Engineer: The target is a cyclic nucleotide-binding domain-containing protein from Bacteroidota, possibly just one domain of it: MIEPLLNHVSRFCTLAPEKLSLLASYFESRTYKKKTVLLREGERCDEKFFIVRGCIHLYYLRKDGSEQTIDFAIENWWTSDFMAFQHTSPAQFSIRAIEPTEVLCITAEHQQQLLDAVPELNLYFHLMFQKSYAAAQMRLRMLYELSKEELYLDFRDHYPAFLQRVPQYLLASFLGFTPEYLSEIRKRFIS

The starting design is a 65-residue minibinder: SDEELQKEVDETFDEIEEKIKNGVPKNEIKAQIYLYIYFLIHGGDSEIAKKAQERLLKILEELNK

Predicted starting complex, target first:
Amino acid sequence: MIEPLLNHVSRFCTLAPEKLSLLASYFESRTYKKKTVLLREGERCDEKFFIVRGCIHLYYLRKDGSEQTIDFAIENWWTSDFMAFQHTSPAQFSIRAIEPTEVLCITAEHQQQLLDAVPELNLYFHLMFQKSYAAAQMRLRMLYELSKEELYLDFRDHYPAFLQRVPQYLLASFLGFTPEYLSEIRKRFIS
Amino acid sequence: SDEELQKEVDETFDEIEEKIKNGVPKNEIKAQIYLYIYFLIHGGDSEIAKKAQERLLKILEELNK
């Protein structure tokens, strides 16, 4: 369904209706069942994804085979392995749906064609990447400034409404908590 | 909707202000602030979300003093 993307674009830039209608021809709609991998580490990546509905996480595998979530995406967010997308190169991360998910996909090639046809969308994508980078900076500041104990105490004791969209296990992984670490820290603070 | 977002924002700020009044360690309050800014940057594109981000940054600045 292209309508959610059209609505989202319209929040950030003004396009004539005929230009908005062009977007559909550049995107492919895809649906994924829970646990389905959208992009596997090591595969060549040439697409990025807009989340129409659902939730995915971006992760890599540690040496022991466990997953480290580095990011996630929910409705109206953009995601991919952006280095791989930019270069059409082997992905350094995997992407998996953690619930039933619908996305709109665009290849790097189709994105260039779209921007040639609708150059006003350069502003939209600029703003999307600027927001993603700002969010990444806030995440890095949090992770470098705060100890795991400080993050655990707030995470354990408070589960604000805005966090309820995302499952707790995903948030835990996103914040850097392994099962072993959670077990260790629970012994220190709660017994 | 804007009504739902405003309610979420109001509830979140009430929680933060209560933590401040109750002397919760500032780094724990910062954890919630950083996480909320992260979500608002990604998901919030309304004037409500922009004002919330600005207000959160001001609180963060005060906590960093």

Where does it sit?

Analyst: Mainly its second helix lies against target helices spanning K131 to F162, beside strand residues D71 and W77. Every structure and outcome here is a computational prediction, not a measurement.

Engineer: Binder E8 rests on target F162, and binder E28 grazes target E150, L153 and D154. Does E8K/E28L leave affinity intact?

Analyst: No, predicted affinity drops, and no reliable pose emerges. Both substitutions remove negative charge, but their effects can't be separated.

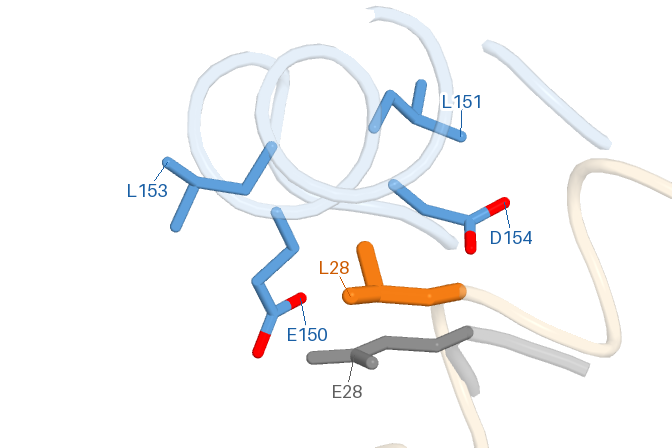
E28L near target E150, L153 and D154, with the old side chain gray, the new one orange and target residues blue. Each close-up shows one of several predicted models, with close polar atoms joined by dashes; some don't hold up in repeat predictions, and the text doesn't count them.

Engineer: Back on the starting design, loop residue V24 has no steady target contact. Does V24T/E28K weaken binding?

Analyst: Yes, predicted binding falls sharply, again without a reliable pose. Both variants replace binder E28, so it may matter, though its light contacts don't explain why.

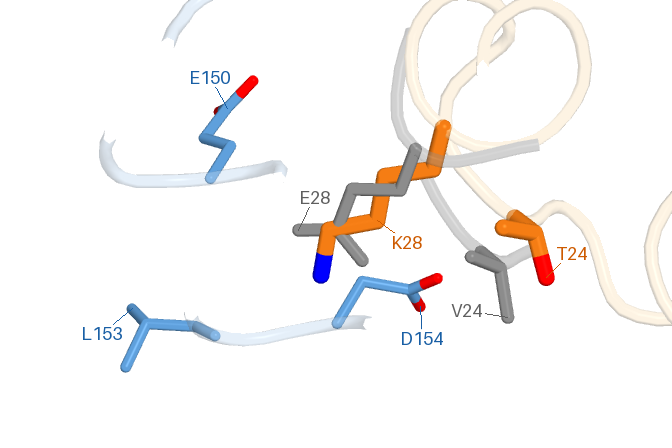
V24T/E28K with target E150, L153 and D154.

Engineer: Binder H42 packs against target W77, S132 and A135. Any binding penalty from H42K?

Analyst: None; it's a predicted bonus, and we keep it. The lysine retains the packing on target W77 and A135, adds a backbone hydrogen bond to W77 and forms a salt bridge with target D71. Its longer reach and positive charge probably suit that aspartate better than a mostly neutral histidine does.

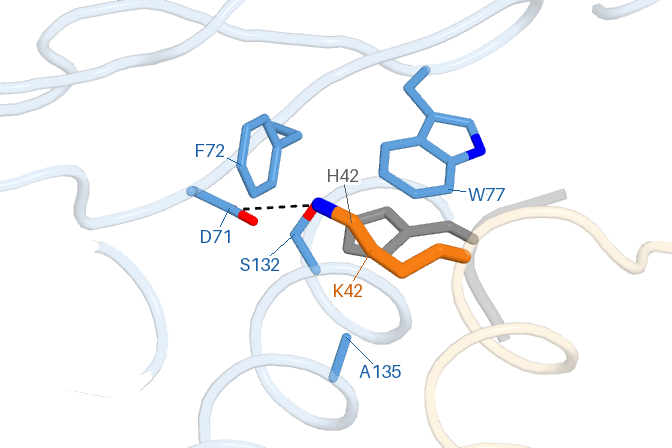
H42K with target D71, W77 and A135.

Engineer: In the best design so far, binder A31 touches target E150, and binder F39 sits against target F155, Y159 and F162. If I introduce A31L/F39N, does binding go down?

Analyst: Yes, the model has it dropping steeply. The leucine reaches target L146, L153 and L175, while the asparagine touches target P160 and F162. Putting a small polar group among aromatic rings is a likely cost, though the leucine's bulk could contribute.

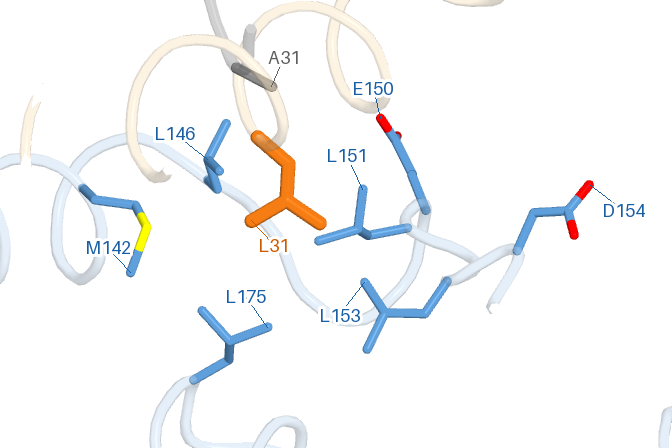
A31L with target L146, E150, L153 and L175.

Engineer: Binder Y34 lies on target M138, M142 and L146 and hydrogen-bonds to R141 and E145. Binder L35 contacts target M142, L151, D154 and F155. Say whether Y34D/L35W hurts or helps.

Analyst: It hurts predicted binding badly, leaving no dependable pose. Aspartate lacks the ring's packing surface, and tryptophan may overfill the leucine's space. Either could be responsible.

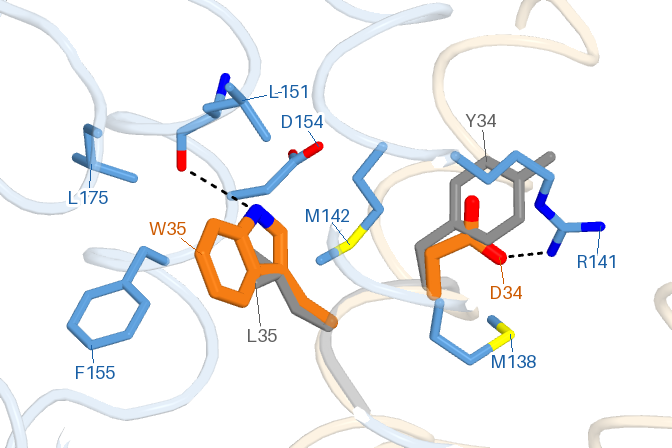
Y34D/L35W with target M138, R141, M142 and F155.

Engineer: Binder G44, in a loop, makes a backbone hydrogen bond to target K131. Does L35H/G44W, which changes that leucine too, preserve affinity?

Analyst: No, computed affinity falls a long way. The backbone bond survives, but the histidine contacts target M142, F162 and L175, losing L151, D154 and F155. A polar ring probably fits this largely hydrophobic patch poorly, although the tryptophan may share the blame.

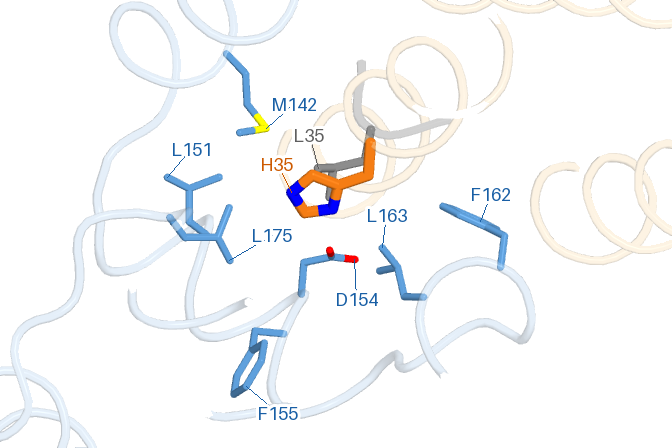
L35H with target M142, L151, F155 and F162.

Engineer: Binder Q6, in the first helix, has no steady target contact. Does Q6E weaken binding?

Analyst: No, predicted binding looks unaffected. The glutamate makes no steady contact either, which probably explains it. The best design so far keeps Q6.

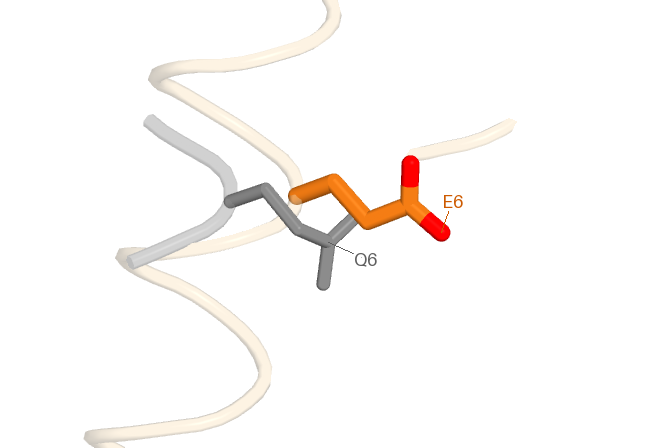
Q6E, with no target residue close enough to draw.

Engineer: Binder G43 brushes target W77, and binder G44 has its backbone bond to target K131. Any penalty from G43Y/G44E?

Analyst: None; predicted binding improves, and both carry forward. The tyrosine packs on target I74, the glutamate keeps the backbone bond, and binder K42 trades its bond to target W77 for one to the backbone of target F72. The ring plausibly covers hydrophobic surface that glycine cannot, but neither substitution is tested alone.

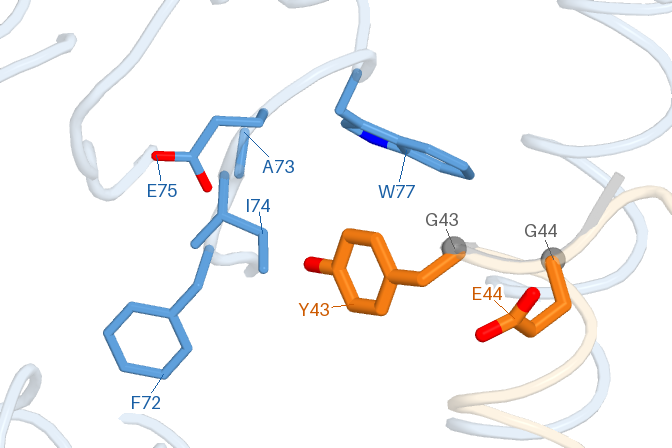
G43Y/G44E with target F72, I74 and W77.

Engineer: Binder Q32 packs and hydrogen-bonds with target H158, while binder Y36 skims target Y159. If I introduce Q32K/Y36A, does binding go down?

Analyst: Yes, heavily, by prediction. The lysine makes a backbone hydrogen bond to target D154, and the alanine has no steady contact. Binder F39 also loses target F155, and binder I41 its bond to target K131. Giving up the histidine contact may loosen the whole helix.

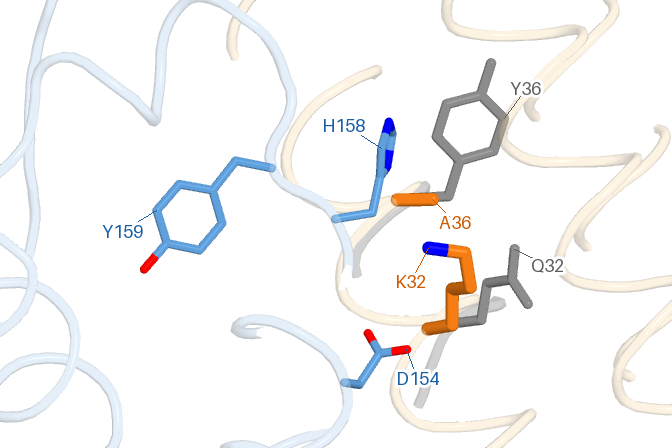
Q32K/Y36A with target D154, H158 and Y159.

Engineer: Binder F39 sits among the target's aromatics, and the backbone of binder E44 bonds to target K131. Does F39H/E44A hurt or help?

Analyst: It hurts predicted binding greatly, with no trustworthy pose. Alanine could still make a backbone bond, so I suspect the histidine, which like asparagine is more polar than phenylalanine. That remains an inference.

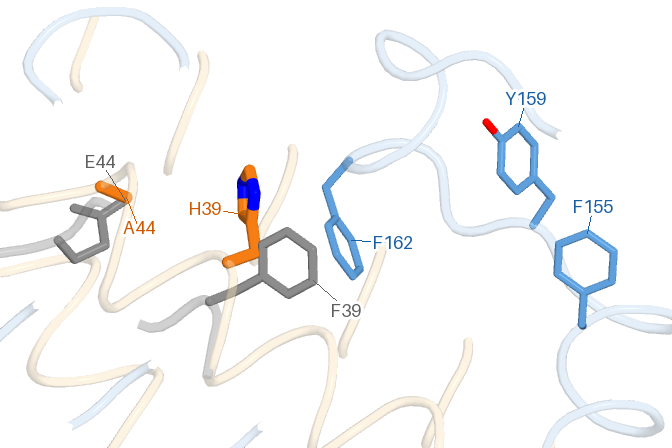
F39H/E44A with target F155, Y159 and F162.

Engineer: Binder A31 now grazes target L146, E150, L151 and D154, and binder L35 packs on target M142, D154, F155 and Y159. Is affinity intact after A31V/L35K?

Analyst: No, expected affinity plunges, and the pose is unresolved. Burying a charge in the leucine's place is probably costly, and branched valine may crowd the alanine's space.

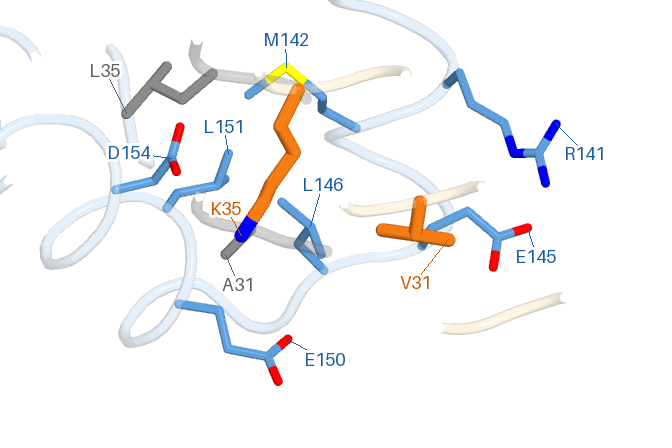
A31V/L35K with target M142, L146, L151 and D154.

Engineer: Binder Y43 rests on target I74, and L35 is as before. Does L35F/Y43F weaken binding?

Analyst: Yes, severely in the prediction, with no convincing pose. Phenylalanine is hydrophobic, so binder position 35 may need leucine's shape as well. The lost tyrosine hydroxyl can't be ruled out.

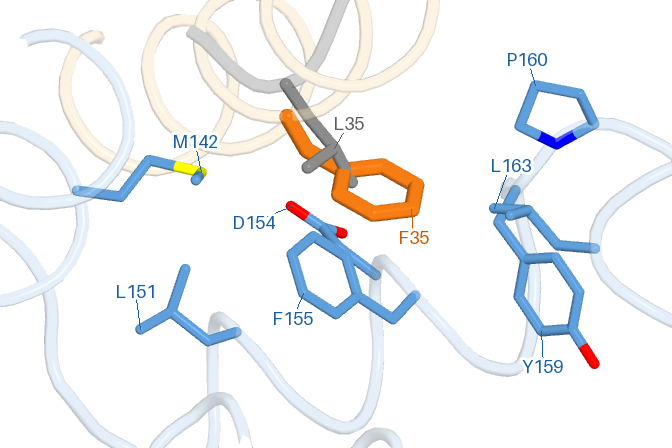
L35F with target M142, L151, F155 and Y159.

Engineer: Binder N27 touches target L146 and E150. Binder D45 forms salt bridges with target R11 and K131 and packs on F12. Any penalty from N27H/D45A?

Analyst: Yes, a large predicted one. The histidine hydrogen-bonds to target E150 but loses L146. The alanine keeps target F12 but cannot form salt bridges, which probably accounts for some of the loss.

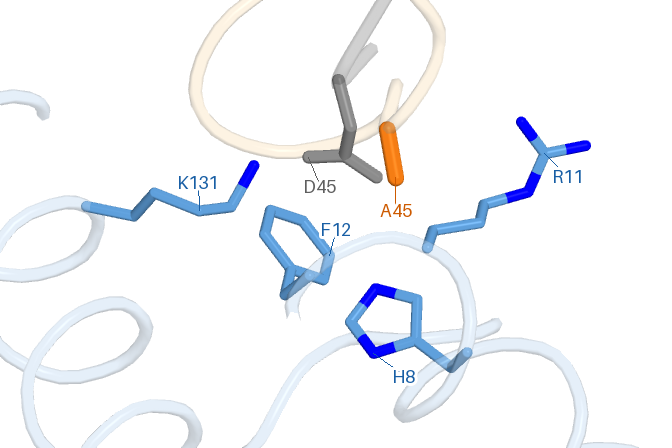
D45A with target R11, F12 and K131.

Engineer: Binder K30 has a salt bridge with target E145, and binder Q32 bonds to target H158. If I introduce K30N/Q32R, does binding go down?

Analyst: Yes, modelled binding drops substantially, and the pose shifts. The asparagine merely touches target E145, the arginine pairs with target D154, and binder Y34 loses its hydrogen bond to target E145. The new salt bridge apparently can't make up for the displaced contacts.

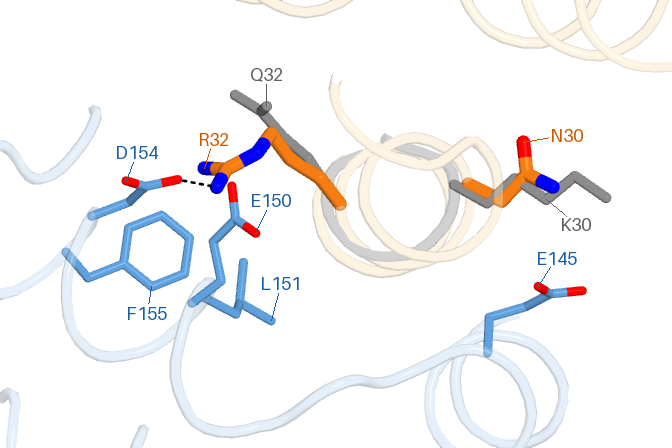
K30N/Q32R with target E145 and D154, the old binder laid onto the new pose.

Engineer: Binder E15 also packs and hydrogen-bonds with target H158, while binder N64, in the third helix, lightly touches target R141 and E145. Say whether E15S/N64I hurts or helps.

Analyst: It hurts predicted binding. Neither new residue holds a steady contact. Serine is probably too short to reach the histidine, though the isoleucine may contribute.

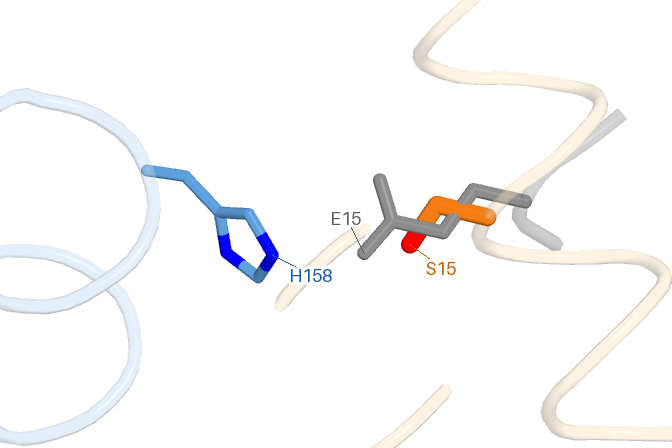
E15S with target H158.

Engineer: Binder Q6 still has no steady contact, and binder Y36 only skims target Y159. Does Q6K/Y36K leave affinity intact?

Analyst: Predicted affinity actually increases, so both are kept. Binder K6 makes no steady contact, and binder K36 makes a backbone hydrogen bond to target Y159. That bond doesn't require lysine, so the contacts don't really explain the gain.

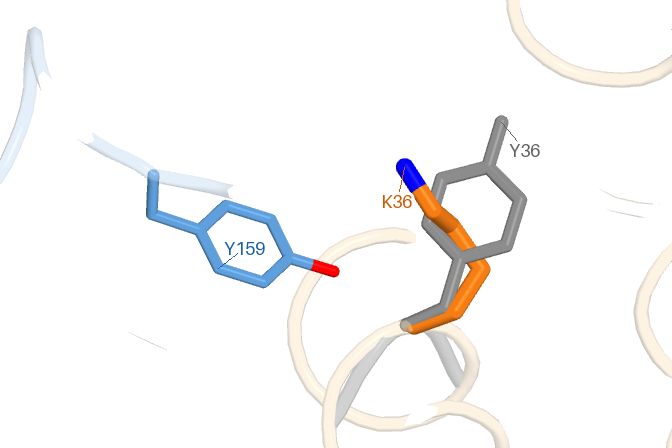
Y36K with target Y159.

Engineer: Binder K36 has that backbone bond, and binder D45 packs on target R11 and F12, with a salt bridge to R11. Does K36P/D45F weaken binding?

Analyst: Yes, predicted binding falls sharply, and no reliable pose remains. Proline lacks a backbone NH and may distort the helix, while phenylalanine cannot pair with the arginine. Either could be the cause.

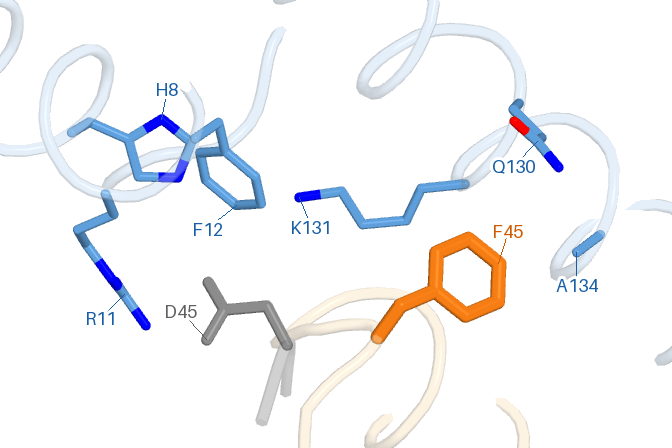
D45F with target R11, F12 and K131.

Engineer: Which design is best overall?

Analyst: The one carrying Q6K/Y36K/H42K/G43Y/G44E, predicted with a confident interface and far better binding than the start: SDEELKKEVDETFDEIEEKIKNGVPKNEIKAQIYLKIYFLIKYEDSEIAKKAQERLLKILEELNK

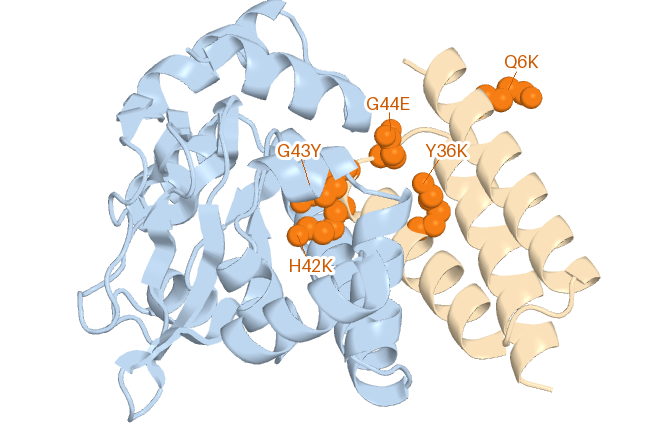
The final complex, with the target pale blue, the binder pale orange and side chains that differ from the start as orange spheres.

Engineer: What does this target want from a binder?

Analyst: The predictions favor a helix with a closely fitted hydrophobic face: binder Y34 on target M138 and M142, binder L35 against target L151 and F155, and binder F39 among target F155, Y159 and F162. Binder I37, Y38 and I41 extend that face, though none is varied.

Around it they favor matched polar partners: binder K42 for target D71, binder D45 for target R11, and binder E15 and Q32 for target H158. A ring at binder 43 can cover target I74, and the backbone at binder 36 and 44 bonds to target Y159 and K131.

They disfavor variants with polar residues at binder 35 or 39, more bulk at 31 or 35, proline at 36, or replacements for binder E28, K30, Q32, Y34 or D45. Those warnings all come from paired substitutions; H42K is the only predicted gain traced to a single one.